User: What is the target, and where does the antibody sit on it?

Advisor: It is a DUF1878 domain-containing protein from Bacillus, possibly one domain of it. The site is mostly helical with some loop, and mixes hydrophobic side chains with acidic and basic ones. No experiment stands behind the structures or binding outcomes here; all are predictions.

User: Here are the sequences.

Target: MENMELEDRLALIEFRQQLLFENTEFSRFLFETKVTKEQLDRIFDLMDALSEEIREEKLITHSSYEQQIYEIVPAKRGNYHFAESISRILHEGRRWPEVFEHVYGSMEKFKSYLNKK

Starting antibody Fv: VH: EVQLVESGGGLVQPGGSLRLSCAASGYGYFDRNLNWVRQAPGKGLEWVGWIRIGTGETTYAADFKRRFTFSLDTSKSTAYLQMNSLRAEDTAVYYCAKEIITLDLEDSFAMVWGQGTLVTVSS VL: DIQMTQSPSSLSASVGDRVTITCSASQDIGQYLNWYQQKPGKAPKVLIYFADDLKSGVPSRFSGSGSGTDFTLTISSLQPEDFATYYCQQIYTPPRTFGQGTKVEIK

The predicted pose of the binder on its target:
């Protein structure tokens, strides 16, 4: 059991080193917000699930999306900018672009952003 | 950079079993799905299925669901394809292909392919 | 399952020709489509991902277009190294089906 804690800490350090080395908008966002590799994997699983719900024509509200993000990253509970930024950055990278478009695409502040694309 | 190496192919009789290995190396990416794809001699590419690296969840194309099993050994960074009840039509080159997400989100949908391993099912 | 239909199945072309290959999906897949090049005895390699994004290191003579159900791979000026078989693959939902392939041969 002792080695599990050390291994977890080493994995976290290695992940944060990769984030610093890559030094992209996404990697800096993950580093600055202290998202762990486990949390990121769960966020990606959420994106897959939301994408499937969108394909099934289910409505996903921004508040529902944001709450699911907060369950994955409890330290960011109530920080809607964090939840928005995740989906926006992924949209810019063309990964699960339908999630940001579905959840935030009708908001006036994002229509100009989406049309420029 | 990500590299994949398949192994374990060979000659097997109909009704036999074989286990293929896919060893991964590299860094600077986040793993999603490890796919298995096959190509019969002179034919096109056929998706066999995948395993979700983070959860171990598996999805199989319908024709393989009962006879093929995917697994992972995370300590060796290796995925396995267990093939049972092999038939002559299973003769193919078997590829592993990894879906990755790079931290710059460039080339994130691009799968990285191994070089393949030949399985021949013949009496 | 989503069927992917490539056209043509084969073509003959000369160096310098513009080559166009199409891929049709049996349902709307957005832009969830990759294009691969495969040479005999080699693994496939990605050329275009997400319908129109050129993979790093792939020559700019390759381009992809399309969304929804109809997709096109274009080689603007065919080179000797481009004689190969090309595949599309939908990456929208499992099973992640491939087109049957298009063999590009020297005329």
């Amino acid at each position: 059991m002792e080695n599990m804690e050390l291994e977890d800490r080493l994995a976290l350090i290695e992940f944060r080193q990769q984030l610093l080395f890559e030094n992209t908008e996404f990697s800096r966002f993950l580093f600055e917000t202290k998202v762990t590799k486990e949390q990121l994997d769960r966020i990606f699983d959420l994106m897959d699930a939301l994408s499937e719900e969108i394909r099934e024509e289910k409505l996903i509200t921004h508040s529902s999306y944001e709450q699911q993000i907060y369950e994955i990253v409890p330290a960011k509970r109530g920080n809607y900018h964090f939840a928005e930024s995740i989906s926006r950055i992924l949209h810019e990278g063309r990964r699960w672009p339908e999630v940001f478009e579905h959840v935030y695409g009708s908001m006036e502040k994002f229509k100009s952003y989406l049309n420029k694309k | 950079e990500v590299q994949l190496v398949e192994s374990g192919g060979g000659l097997v009789q109909p009704g036999g079993s074989l286990r293929l290995s896919c060893a991964a190396s590299g860094y600077g990416y986040f793993d999603r799905n490890l796919n298995w794809v096959r190509q019969a001699p002179g034919k096109g590419l056929e998706w066999v299925g995948w395993i979700r690296i983070g959860t171990g969840e598996t999805t199989y194309a319908a024709d393989f669901k009962r006879r093929f099993t995917f697994s992972l050994d995370t300590s060796k960074s290796t995925a396995y394809l267990q093939m049972n009840s092999l038939r002559a039509e299973d003769t193919a080159v078997y590829y592993c292909a990894k879906e990755i997400i790079t931290l710059d989100l460039e080339d994130s949908f691009a799968m990285v392919w191994g070089q393949g391993t030949l399985v021949t099912v013949s009496s | 399952d989503i069927q992917m239909t490539q056209s043509p199945s084969s073509l003959s072309a000369s160096v310098g020709d513009r080559v166009t290959i199409t891929c049709s999906a049996s349902q709307d897949i957005g832009q969830y489509l990759n294009w691969y090049q495969q040479k005999p005895g080699k693994a496939p390699k990605v050329l275009i991902y997400f319908a129109d994004d050129l993979k790093s290191g792939v020559p700019s003579r390759f381009s992809g277009s399309g969304s929804g159900t109809d997709f096109t791979l274009t080689i603007s000026s065919l080179q000797p190294e481009d004689f190969a078989t090309y595949y599309c693959q939908q990456i929208y939902t499992p099973p992640r089906t491939f087109g049957q392939g298009t063999k590009v041969e020297i005329k």

Numbering is sequential along each chain, with H: marking heavy, L: light, and no prefix the target. What does L:Y32R do?

Advisor: L:Tyr32, in CDR-L1, hydrogen-bonds to Glu98 and rests against it. Arginine is expected to hurt badly. The variant has no reliable modelled placement, so contacts cannot explain why, and the starting design remains the running best.

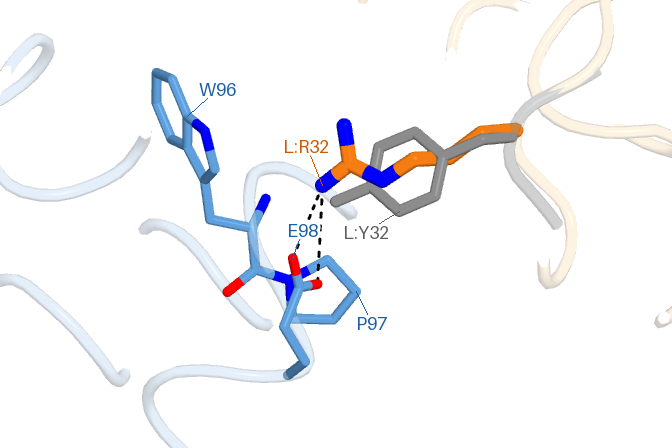
L:Y32R near Trp96, Pro97 and Glu98, with the old side chain gray, the new one orange and target residues blue. Throughout, dashed lines are the polar contacts of just the one model drawn; the discussion ignores those that don't recur across predictions.

User: What about L:F50L?

Advisor: L:Phe50, in CDR-L2, lies against Arg94 and Pro97. This substitution is expected to help, and it becomes the running best. Leucine gives up Pro97 but stays against Arg94 and adds a backbone hydrogen bond to it. That bond may contribute, though it requires no particular side chain.

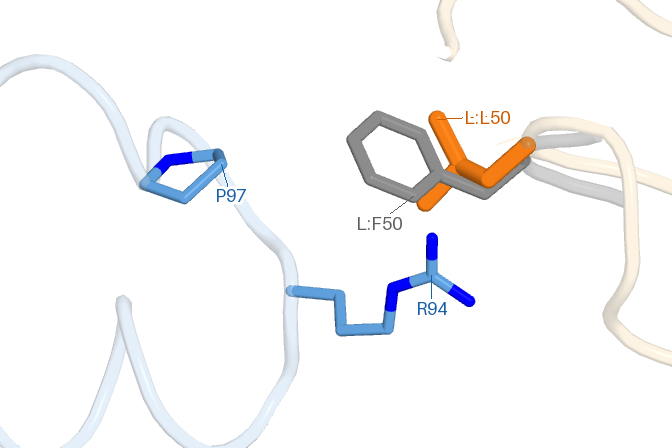
L:F50L beside Arg94 and Pro97.

User: And H:G54H on that background?

Advisor: H:Gly54, in CDR-H2, has no steady target contact. Histidine is expected to hurt, so it is dropped. It touches and hydrogen-bonds to Asp45, but CDR-H3 rearranges its contacts with Arg95, gaining some while losing the H:Glu99 salt bridge and the H:Ile101 packing. Those losses may outweigh the gains here.

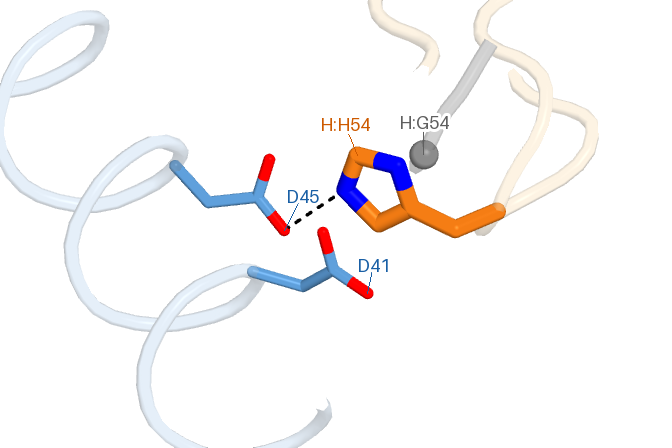
H:G54H beside Asp41 and Asp45.

User: How does L:Y32K fare?

Advisor: In the running best, L:Tyr32 still hydrogen-bonds to Glu98. Lysine is expected to hurt a great deal. It forms a salt bridge with Glu98, while H:Phe30 loses touch with Asp41. The charge pairing looks sensible, and the contacts leave so large a setback unexplained.

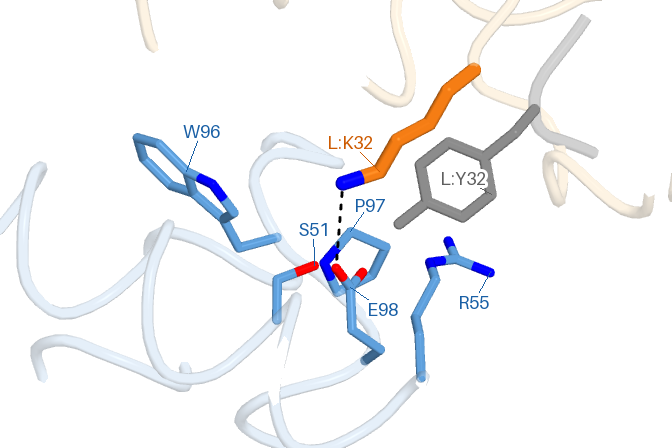
L:Y32K among Ser51, Arg55, Trp96, Pro97 and Glu98.

User: What about L:Y32A?

Advisor: This replaces the same tyrosine and its bond to Glu98. It is expected to hurt, though less than lysine. Alanine makes no steady contact, and H:Leu103 leaves Phe26. Tyrosine seems to contribute something in this setting that neither a small side chain nor a positive one replaces.

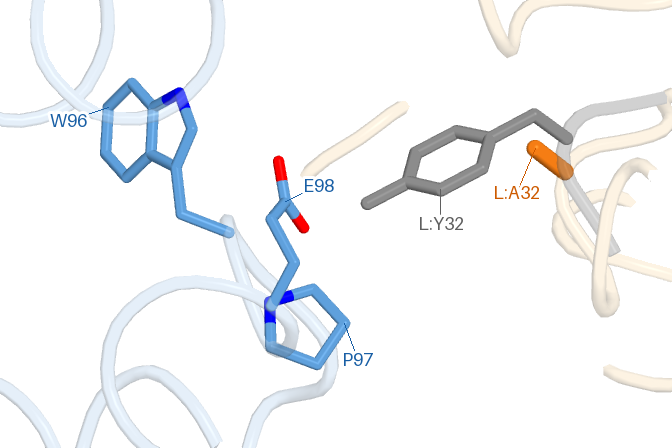
L:Y32A near Trp96, Pro97 and Glu98.

User: What happens with L:Y92K?

Advisor: L:Tyr92, in CDR-L3, leans on Arg55 and hydrogen-bonds to it through the backbone. Lysine is expected to hurt severely. It still touches Arg55, hydrogen-bonds to Ser51 and pairs with Glu98, but the backbone bond goes and CDR-H1 contacts shift. An aromatic ring may be a better neighbour for arginine than another positive charge.

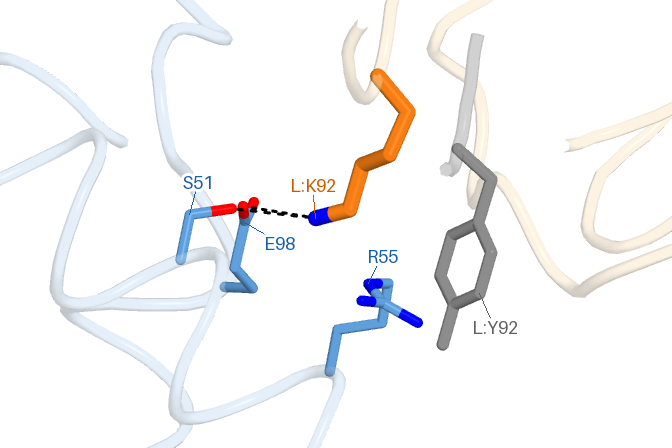
L:Y92K with Ser51, Arg55 and Glu98.

User: And H:E99W?

Advisor: H:Glu99, in CDR-H3, forms a salt bridge with Arg95. The change is expected to hurt greatly. Tryptophan finds no steady partner, and H:Leu103 loses its contacts with Thr24 and Phe26. Swapping the charge for a bulky ring probably disturbs the loop as well as removing the bridge.

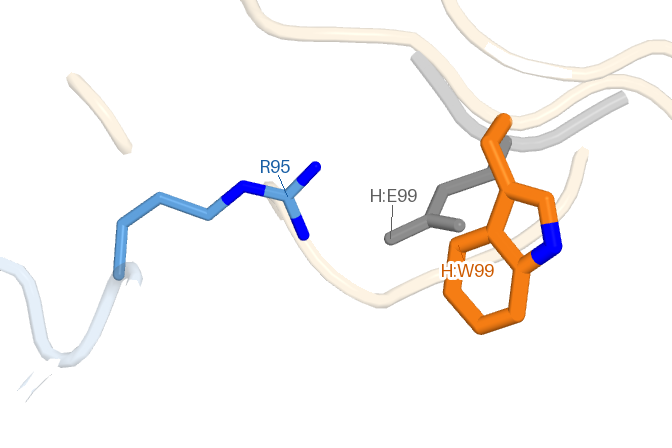
H:E99W near Arg95.

User: What does H:L103D do?

Advisor: H:Leu103, in CDR-H3, nestles against Gln18, Leu19, Glu22 and Phe26, and its backbone hydrogen-bonds to Thr24. Aspartate is expected to hurt sharply. No dependable binding arrangement emerges, but burying a negative charge among hydrophobic residues and near Glu22 would plausibly be costly.

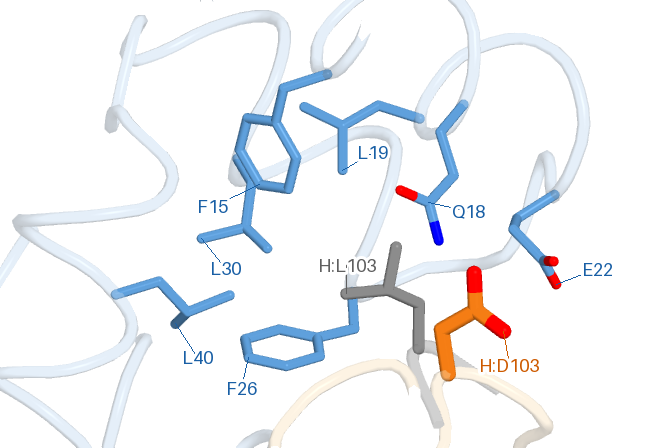
H:L103D laid onto the earlier design's pose, among Phe15, Gln18, Leu19, Glu22, Phe26, Leu30 and Leu40.

User: Suppose H:G54H, H:T55N and L:Y32K come together?

Advisor: Beforehand, H:Gly54 has no steady contact, H:Thr55 grazes Asp45, and L:Tyr32 hydrogen-bonds to Glu98. The combination is expected to help, and all three carry forward in the new running best.

H:His54 sits against Asp41 and Asp45, hydrogen-bonding to the latter, while H:Asn55 only brushes Asp45. L:Lys32 pairs with Glu98 despite the like charge of Arg55 nearby. In CDR-H1, H:Tyr29 gains Glu14, Phe15 and Gln18, and H:Phe30 loses Lys37, Asp41 and Phe44. The histidine and lysine are each unfavorable alone, so their effects seem to depend on context. H:T55N is not isolated, and no single substitution can take the credit.

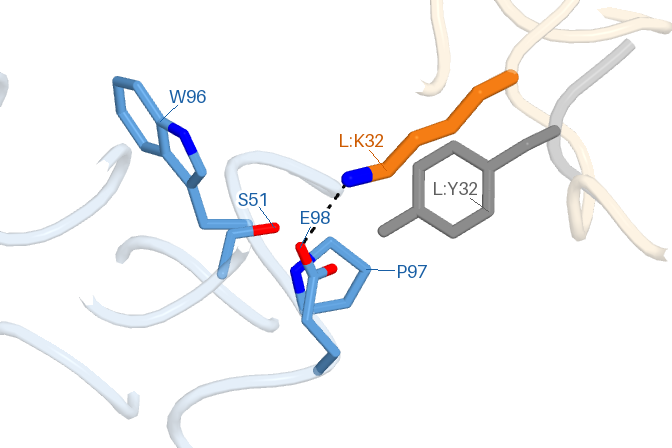
L:Y32K in the combined variant, near Ser51, Trp96, Pro97 and Glu98.

User: From there, what about H:R52Y?

Advisor: H:Arg52, in CDR-H2, makes salt bridges with Asp45 and Asp48. Tyrosine is expected to hurt heavily. It touches and hydrogen-bonds to both aspartates, while H:Tyr29 loses its recent gains. Neutral hydrogen bonds are probably a poor substitute for positive charge at this acidic patch.

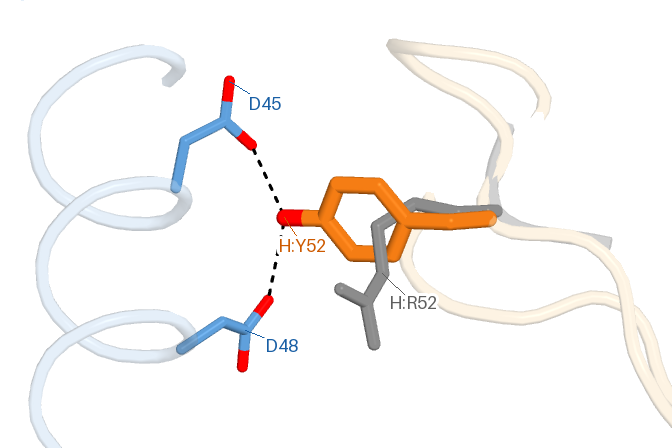
H:R52Y beside Asp45 and Asp48, with the old binder laid onto the new pose.

User: And H:S108D?

Advisor: H:Ser108, in CDR-H3, hydrogen-bonds to Arg95 through the backbone. Aspartate is expected to make little difference, and the running best stands. It has no steady contact, even with Arg95. H:Leu103 gains Gly93 and Arg95 but loses its bond to Thr24, and H:Phe30 leaves Phe15 and Gln18, so the shifts may roughly cancel.

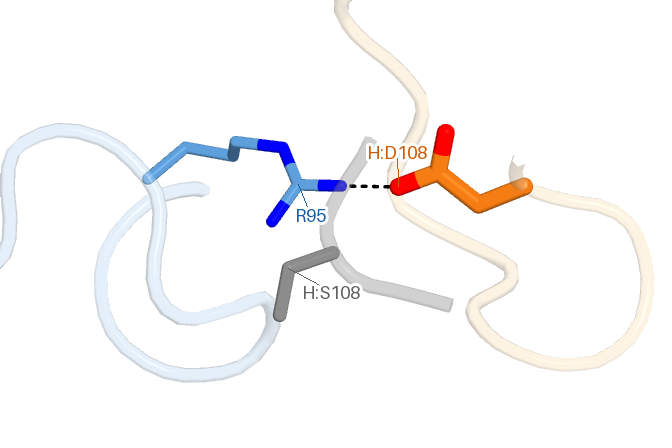
H:S108D near Arg95, with the old binder laid onto the new pose.

User: How about H:R32Y?

Advisor: H:Arg32, in CDR-H1, lies against Phe44, hydrogen-bonds to its backbone, and forms salt bridges with Asp45 and Asp48. This one is expected to hurt. Tyrosine preserves the Phe44 interactions, reaches Trp96 and hydrogen-bonds to Asp45, and H:Glu99 gains a bridge to Arg95. Those additions apparently fail to repay the lost charge pairing with the aspartates.

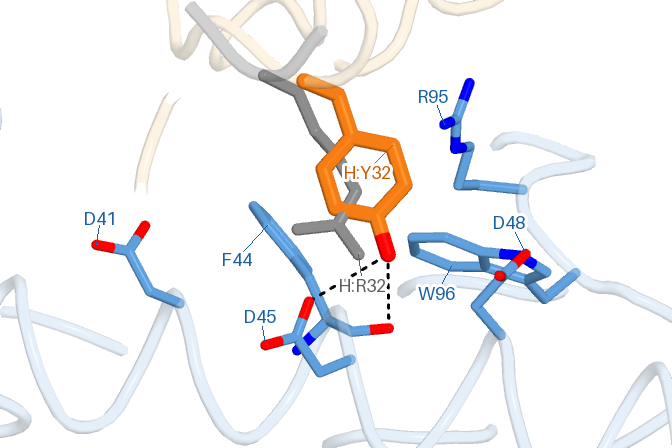
H:R32Y among Asp41, Phe44, Asp45, Asp48, Arg95 and Trp96.

User: What does H:I101L change?

Advisor: H:Ile101, in CDR-H3, rests against Phe44 and Arg95. Leucine is expected to leave binding about the same and is not carried forward. It keeps those neighbours and adds Trp96, suggesting that either hydrophobic shape fits.

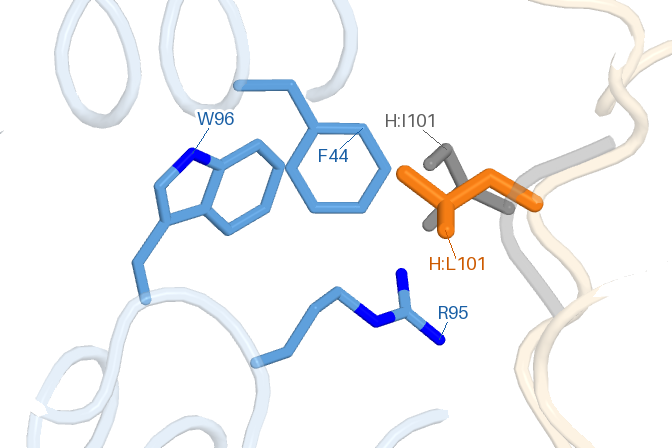
H:I101L with Phe44, Arg95 and Trp96.

User: What about H:I101R, H:L105I and L:D52Q together?

Advisor: H:Ile101 touches Phe44 and Arg95, H:Leu105 in the same loop touches Gly93, and L:Asp52 in CDR-L2 makes a salt bridge with Arg94. Together they are expected to hurt badly. H:Arg101 has no steady contact, H:Ile105 keeps Gly93, and L:Gln52 only skims Arg94. Lost hydrophobic packing, positive charge near Arg95 and the missing bridge are all plausible causes, but they cannot be separated.

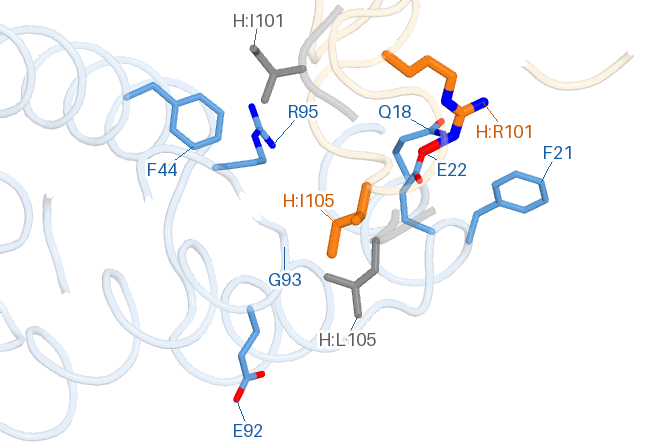
H:L105I and H:I101R among Gln18, Phe21, Glu22, Phe44, Glu92, Gly93 and Arg95.

User: And H:H54G with H:D104G and H:S108N?

Advisor: H:His54 contacts Asp41 and hydrogen-bonds to Asp45, H:Asp104 in CDR-H3 grazes Thr24, and H:Ser108 has its backbone bond to Arg95. The set is expected to hurt greatly. H:Gly54 makes no steady contact, H:Gly104 still grazes Thr24, and H:Asn108 touches Gly93 instead of Arg95. H:Tyr29 also loses much of its packing. The missing histidine contacts or looser loops could be responsible, though neither is isolated.

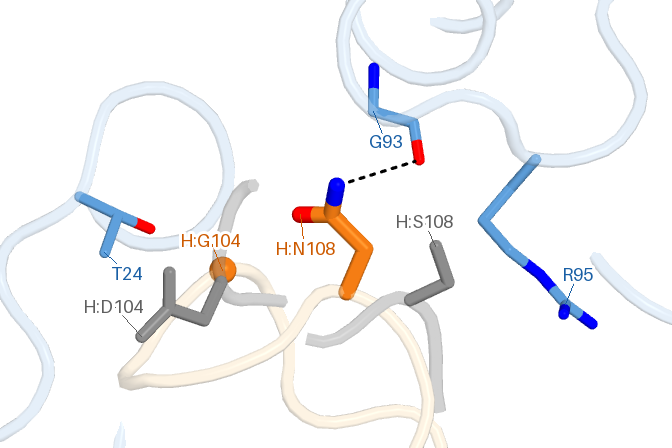
H:S108N and H:D104G near Thr24, Gly93 and Arg95.

User: What happens with L:L50F?

Advisor: L:Leu50 lies against Arg94 and has a backbone hydrogen bond to it. Restoring phenylalanine is expected to help, making this the running best. The bond survives, and the ring now reaches Arg95 as well. H:Phe30 trades Phe15 and Gln18 for Leu19, Phe26 and Leu30, while H:Leu103 loses its bond to Thr24. Both directions of this swap are favorable in their own settings, so the preference probably depends on the surrounding residues and pose.

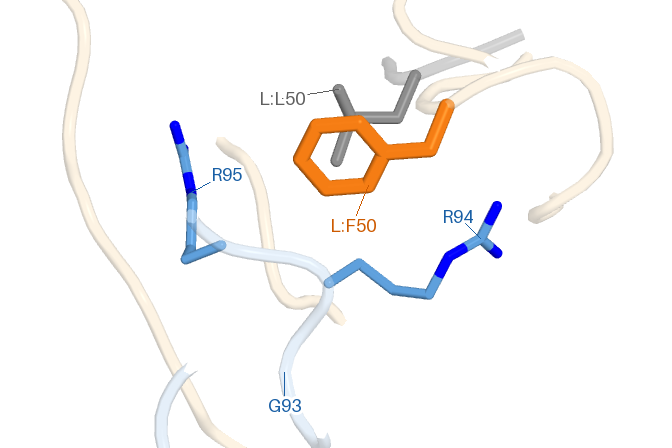
L:L50F beside Gly93, Arg94 and Arg95.

User: Which design is best overall?

Advisor: It is that last variant: VH: EVQLVESGGGLVQPGGSLRLSCAASGYGYFDRNLNWVRQAPGKGLEWVGWIRIHNGETTYAADFKRRFTFSLDTSKSTAYLQMNSLRAEDTAVYYCAKEIITLDLEDSFAMVWGQGTLVTVSS VL: DIQMTQSPSSLSASVGDRVTITCSASQDIGQKLNWYQQKPGKAPKVLIYFADDLKSGVPSRFSGSGSGTDFTLTISSLQPEDFATYYCQQIYTPPRTFGQGTKVEIK

It differs from the start by H:G54H, H:T55N and L:Y32K. Its predicted binding is far better, and its interface is modelled with confidence.

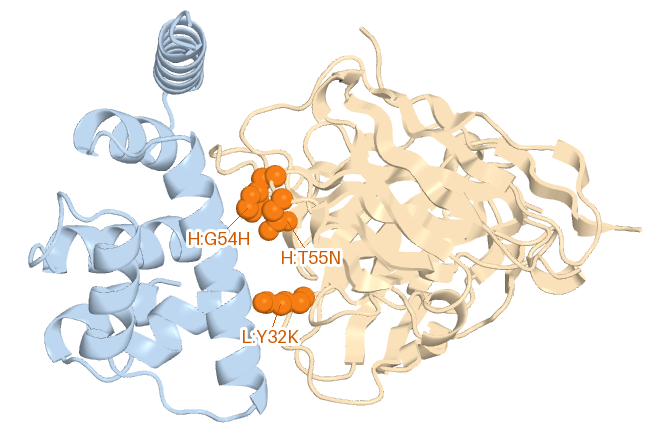
The whole final complex, with the target pale blue, the binder pale orange and side chains that differ from the start as orange spheres.

User: So what does this target want from a binder?

Advisor: The predictions favor positive charge facing Asp45 and Asp48, supplied by H:Arg32 and H:Arg52, with H:His54 alongside in the final combination. They favor acidic partners for the basic loop: H:Glu99 for Arg95, and L:Asp52 and L:Asp53 for Arg94.

Hydrophobic side chains carry much of the rest. H:Phe30 meets Leu19, Phe26, Leu30, Leu40 and Phe44, with H:Tyr29 against Phe15 nearby, although neither is varied directly. H:Leu103 covers Phe26, and isoleucine or leucine at H:101 suits Phe44. Aromatic L:Phe50 and L:Tyr92 lie against Arg94 and Arg55.

The predictions disfavor tyrosine in place of those heavy-chain arginines, tryptophan at H:99, aspartate at H:103 and lysine at L:92. L:Lys32 facing Glu98 is favored only together with the CDR-H2 substitutions, so a new salt bridge needs judging within the whole interface.